# Mutations in a minibinder directed at nitroreductase NfnB

The target is nitroreductase NfnB: MPPTAMPRSPEPQQDGDARPDAALEAWLHARHSCRAFLPEPVARDTIERILALAQRAASWCNCQPWQVTITEGAGTERLRGALQHRAQQSGFTPDFPFPREYQGEYLARRRESGFQLYGAVGVARGDREAYRRQEMRNFQLFDAPHVAIVTTDEALGEYGAMDCGGYVANFLLAAQANGVATIAQASLAMYPEVLREELGIAADRRVVCGISFGYADTEHPANSYRTSRAPQSETVTWVGE

The starting binder is: GREELREEFQKLYNYMFELMEEFEEDSEELIEETEELKRRFDEAYDNNASEEELEIIISDLYKLIMILFYGGIFQ

All structures and effects are computed rather than measured, each effect coming from a comparison of predicted interfaces.

## E to Y at position 33 and Y to I at position 62

Binder E33 forms salt bridges with target R128 and R132, while binder Y62 lies against target F92, F98 and P99 and hydrogen-bonds to the P99 backbone. The double mutation is predicted to be strongly deleterious, and the starting design remains the running best. The binder shifts, Y33 merely rests on R128, and I62 retains only F92. Either loss could be responsible.

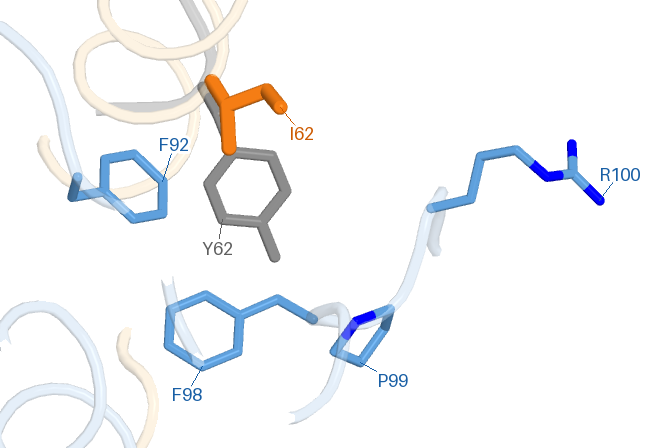
Y to I at binder position 62 near target F92, F98 and P99, with the old side chain gray, the new one orange and target residues blue. Throughout, dashed lines are the polar contacts of just the one model drawn; the text follows the consensus of the predictions, so the two can differ.

## F to R at position 69

Binder F69, in the terminal loop, has no stable partner. The arginine design ranks lower and is discarded. R69 lies against target R110, suggesting repulsion between positive charges.

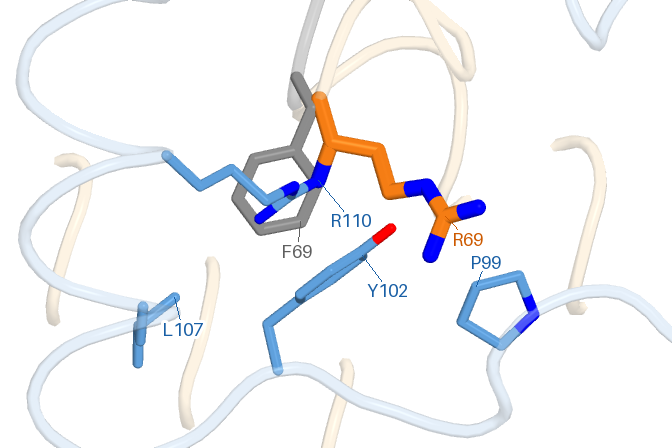
F to R at binder position 69, near target Y102, L107 and R110.

## Y to R at position 15 and G to L at position 72

Binder Y15, in the first helix, contacts target E101 and hydrogen-bonds to the Y102 backbone; binder G72 grazes target N138. The pair is predicted to be neutral and is not kept. R15 preserves the hydrogen bond and pairs with E101, while L72 reaches target F98, P99, Y102 and A186. The binder shifts and its I67 loses contacts, perhaps offsetting these gains.

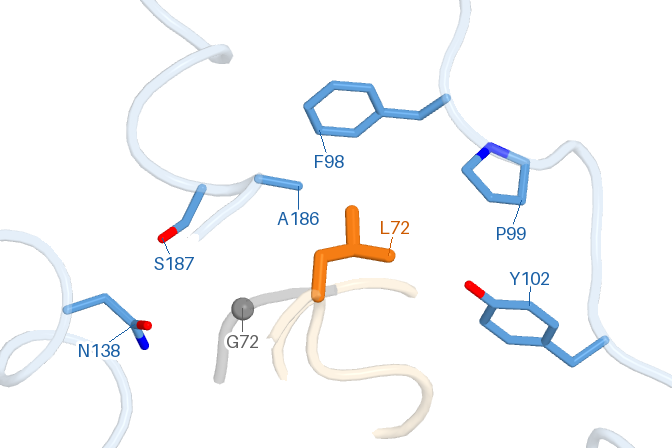
G to L at binder position 72, near target F98, P99, Y102 and A186.

## E to D at position 25

The binder's loop residue E25 only brushes target G126. Shortening it leaves the ranking essentially unchanged, so glutamate stays. D25 hydrogen-bonds to target Y131, apparently to little net effect.

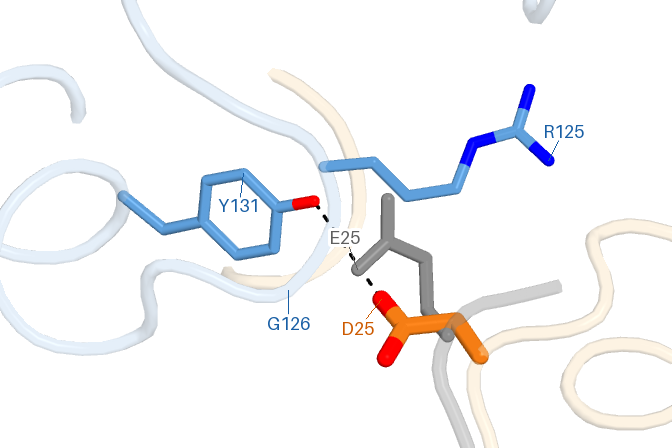
E to D at binder position 25, near target G126 and Y131.

## L to D at position 68

Binder L68, at the end of the third helix, makes no consistent target contact. The aspartate design is predicted to bind more tightly and becomes the running best. D68 sits against target R128 and Y131 and forms a salt bridge with R128. Engaging this patch probably explains the gain, although the charge need not be essential.

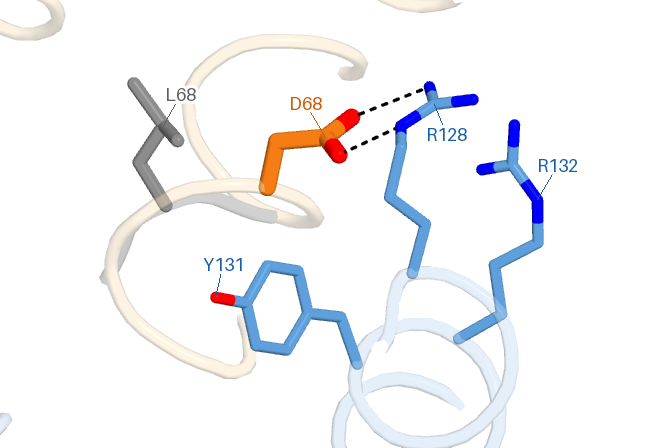
L to D at binder position 68, near target R128, Y131 and R132.

## G to E at position 71

The backbone of binder G71 hydrogen-bonds to target Y118. Glutamate is predicted to be neutral and is not adopted. It lies along target R111, G114 and Y118 and pairs with R111, which may just compensate for losing glycine's flexibility.

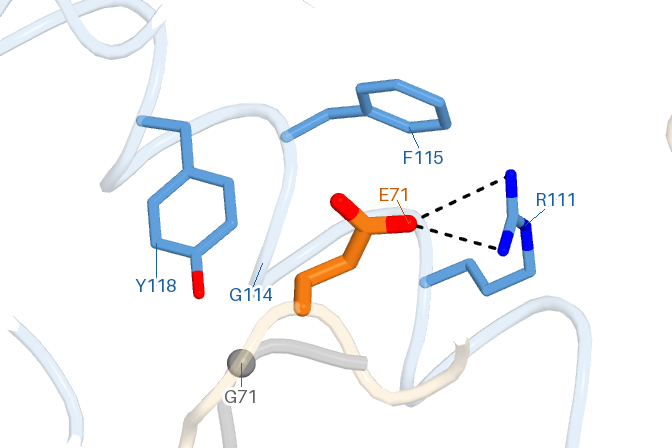
G to E at binder position 71 near target R111, G114 and Y118, with the old binder laid onto the new pose.

## I to M at position 56

Binder I56, in the third helix, skims target S90 and G91. With methionine the design ranks about level, and the running best stands. M56 settles against G91, but binder D60 loses its hydrogen bond to S90, a seemingly even trade.

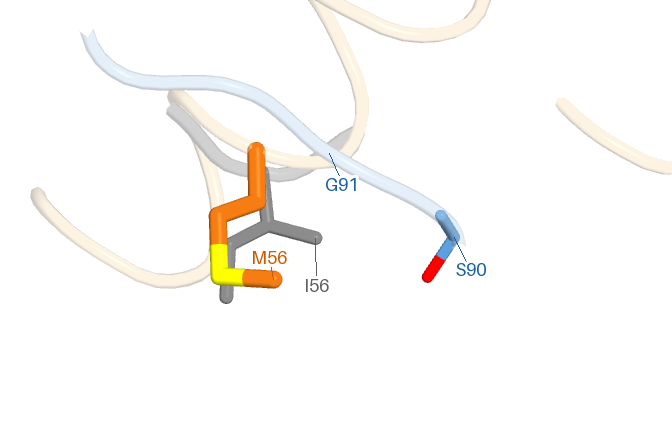
I to M at binder position 56, near target S90 and G91.

## Y to L at position 62 and I to V at position 67

Binder Y62 covers target F92 and F98 through R100; binder I67 meets target Y131, R132 and E135. These smaller side chains are predicted to be neutral together and are not retained. L62 holds F92 and R100, and V67 holds Y131 and R132. The ring at 62 thus appears dispensable, so the earlier penalty may reflect isoleucine's branching or the mutation at 33.

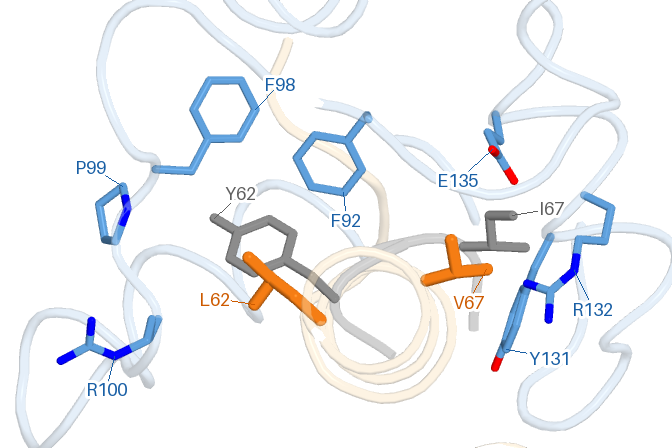
Y to L at binder position 62 and I to V at 67, near target F92, R100, Y131 and R132.

## F to D at position 23

Binder F23 rests on target R111, and its backbone hydrogen-bonds to target R125. The ranking hardly moves, and phenylalanine remains. D23 forms a salt bridge with R111, suggesting that this arginine accepts a ring or a carboxylate equally.

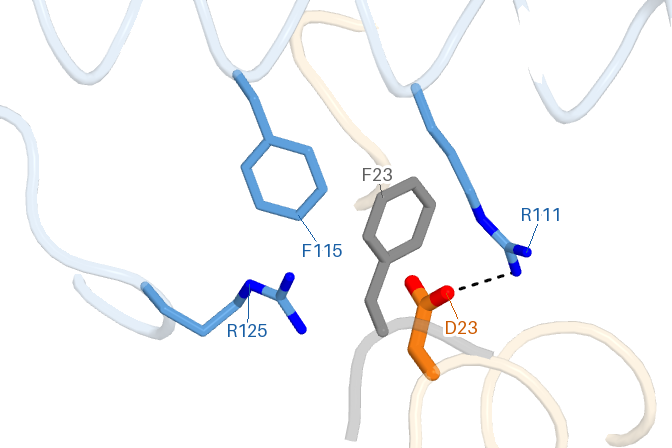
F to D at binder position 23, near target R111, F115 and R125.

## G to N at position 72 and I to M at position 73

Binder G72 lightly contacts target R110, E135 and N138, while binder I73 meets target F98 and S187. No appreciable change is predicted, and neither mutation is kept. N72 touches target L117 and bonds through its backbone to R110; M73 moves to E135 and target M190. The loop seems to exchange comparable contacts.

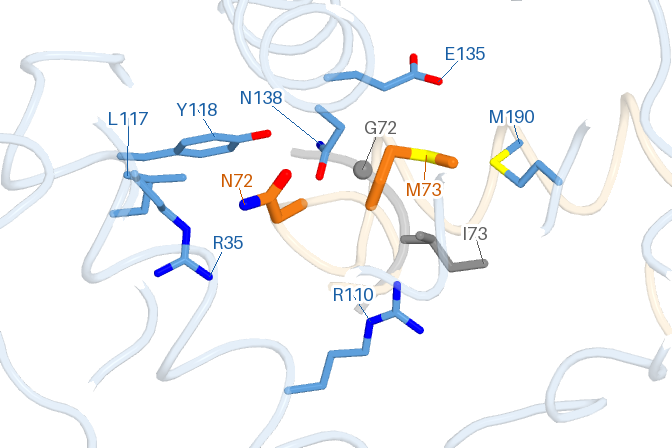
G to N at binder position 72 and I to M at 73, near target R110, L117, E135 and M190.

## Y to R at position 15 and D to P at position 68

Binder Y15 adjoins target E101 and Y102, and binder D68 pairs with target R128. This design ranks alongside the running best without replacing it. In a shifted pose, R15 again pairs with E101, while P68 still contacts R128 and target Y131 and adds a backbone hydrogen bond to target R110. Occupying the patch may matter more than carrying a charge.

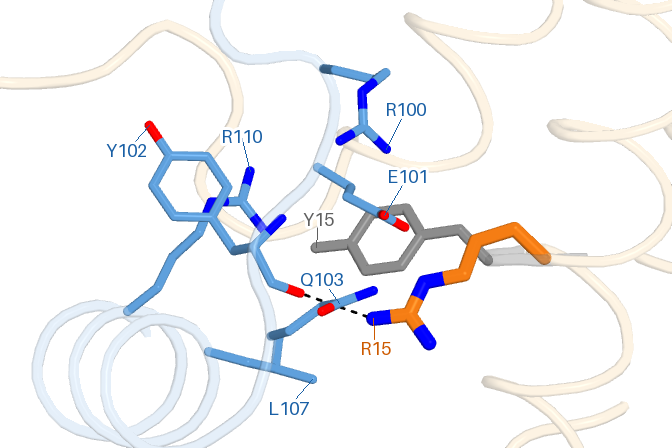
Y to R at binder position 15, near target E101 and Y102.

## E to R at position 24 and F to L at position 74

Binder E24 lacks a steady partner, and binder F74 lies on target P99 and A186. The mutations are predicted to be neutral and are set aside. R24 also finds no partner, while L74 contacts target F98 and A186 and makes a backbone hydrogen bond with target S187. A smaller hydrophobic residue apparently suffices.

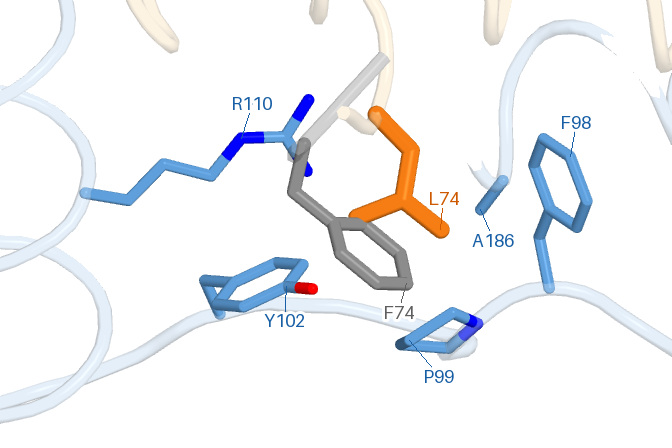
F to L at binder position 74, near target F98, P99 and A186.

## D to F at position 68

Binder D68 touches target Y131 and forms its salt bridge with target R128. Phenylalanine ranks about the same, so aspartate stays. The binder shifts, and F68 contacts both residues without an ionic bond, again suggesting that negative charge is optional.

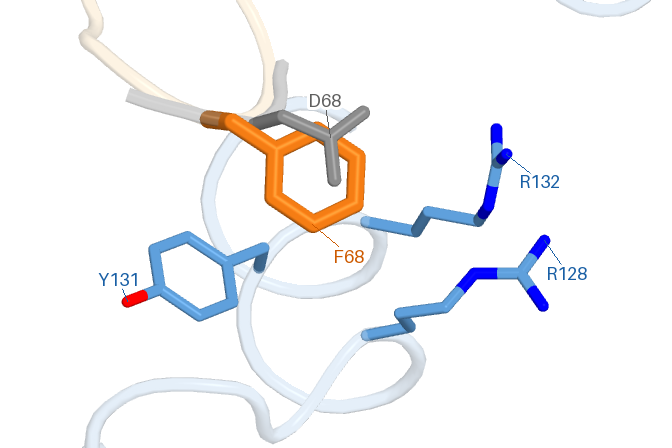
D to F at binder position 68, near target R128, Y131 and R132.

## E to Y at position 25 and K to V at position 63

Binder E25 grazes target R125 and Y131. Binder K63 lies across target F92 and M190, hydrogen-bonding to Y191 and the A87 backbone. The design is predicted to bind far more weakly and is dropped. It docks differently, with Y25 at target R100 through Y102 and V63 at target F115 and Y131. Losing lysine's reach and polar tip plausibly removes an anchor, but neither mutation is isolated.

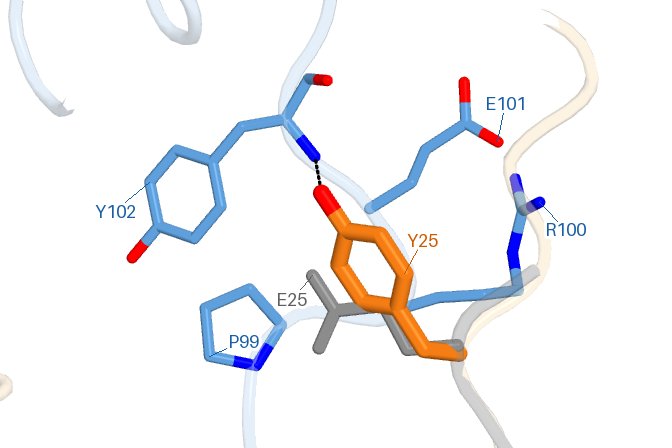
E to Y at binder position 25 near target R100, E101 and Y102, with the old binder laid onto the new pose.

## M to L at position 66 and I to E at position 67

Binder M66 contacts target F92 and M190, beside binder I67 on target Y131, R132 and E135. The predicted effect is neutral, leaving the running best in place. L66 keeps only M190, and E67 forms a salt bridge with R132, which may balance the reduced packing.

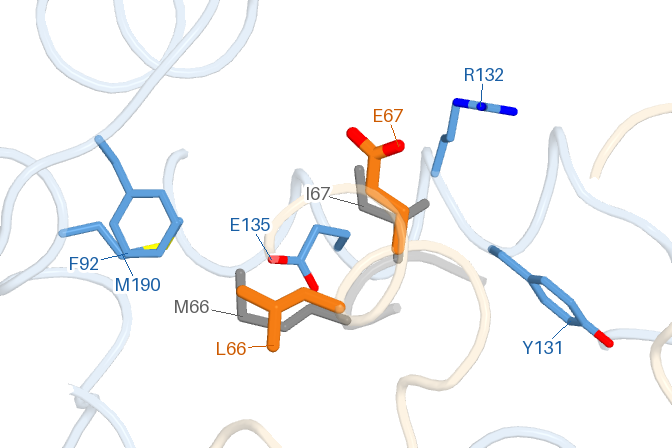
M to L at binder position 66 and I to E at 67, near target F92, R132 and M190.

## I to F at position 67 and F to L at position 74

Binder I67 faces target Y131, R132 and E135, and binder F74 meets target P99 and A186. The combination is predicted to be beneficial and becomes the running best. F67 contacts E135 and target M190, while L74 nestles against target F98, S187 and M190. Binder E18 and E22 also gain contacts. Since L74 appeared earlier in a neutral pair, F67 or joint packing around M190 may be responsible, though F67 is never tested alone.

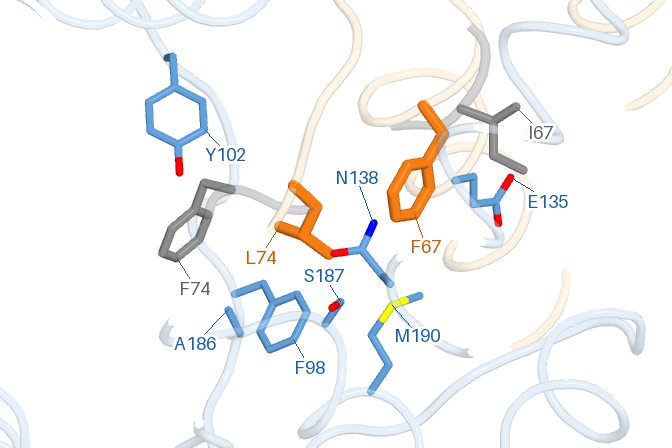
I to F at binder position 67 and F to L at 74, near target F98, E135, S187 and M190.

## G to L at position 71

Binder G71 now sits loosely by target G114, F115 and Y118. Leucine is predicted to be deleterious, and glycine is retained. L71 meets target S113 and G114, but binder F67 loses target E135 and binder M66 loses its backbone bond to target R110. Nonpolar bulk may displace the loop without the compensating salt bridge that glutamate offered.

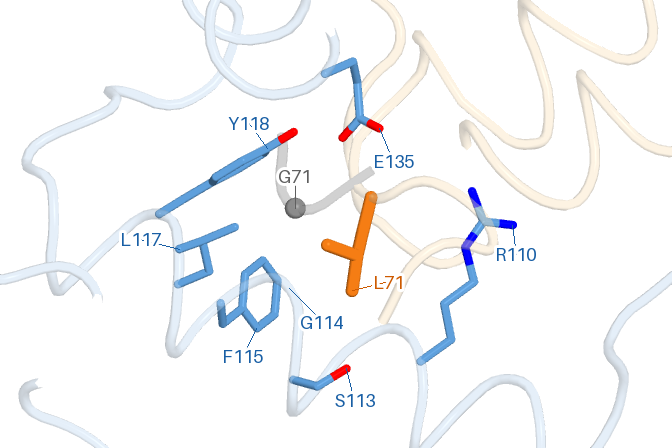
G to L at binder position 71, near target R110, S113 and G114.

## G to L at position 71 and I to F at position 73

Binder G71 makes only glancing contacts, while binder I73 touches target G114 and bonds through its backbone to target R110. The design ranks lower and is not carried forward. L71 lies against R110 and target R111, and F73 scarcely reaches target N138. Leucine alone already carries a penalty, which phenylalanine evidently does not repair.

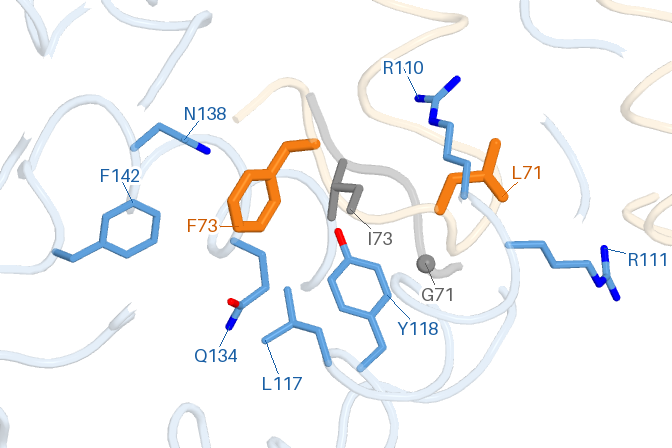
G to L at binder position 71 and I to F at 73, near target R110, R111 and N138.

## What the predictions favor

The best design carries L to D at position 68, I to F at position 67 and F to L at position 74. It ranks higher than the start and has a confidently predicted interface.

Its sequence is: GREELREEFQKLYNYMFELMEEFEEDSEELIEETEELKRRFDEAYDNNASEEELEIIISDLYKLIMFDFYGGILQ

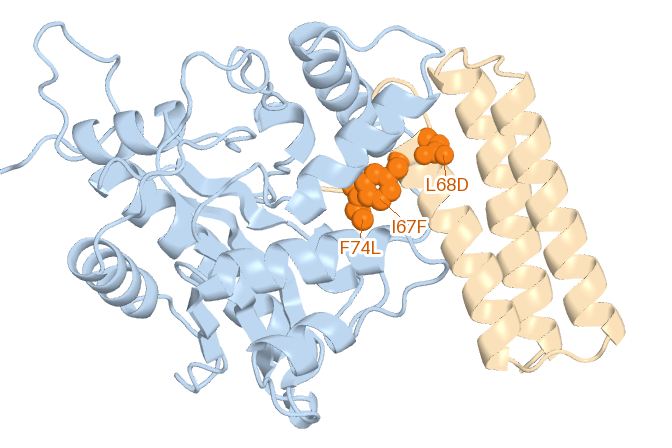
The final complex, with the target pale blue, the binder pale orange and side chains that differ from the start as orange spheres.

The modelled interface rests largely on the binder's third helix and terminal loop. The predictions favor hydrophobic F67 and L74 together around target M190, and a residue at 68 that reaches target R128, whether aspartate or, in the earlier background, proline or phenylalanine. Binder position 62 accepts tyrosine or leucine against target F92. Binder K63, spanning target F92, M190 and E135, and binder E33, paired with target R128 and R132, are best preserved, although the evidence comes from double mutations.

Binder Y70 and Q75 make extensive contacts but remain untested. On the first helix, positions 15 and 23 tolerate either an aromatic ring or a charge complementary to target E101 and R111, respectively. The predictions disfavor arginine at binder position 69 beside target R110, leucine in place of glycine at 71, and paired mutations that strip the polar contacts from 33 and 62 or combine tyrosine at 25 with valine at 63.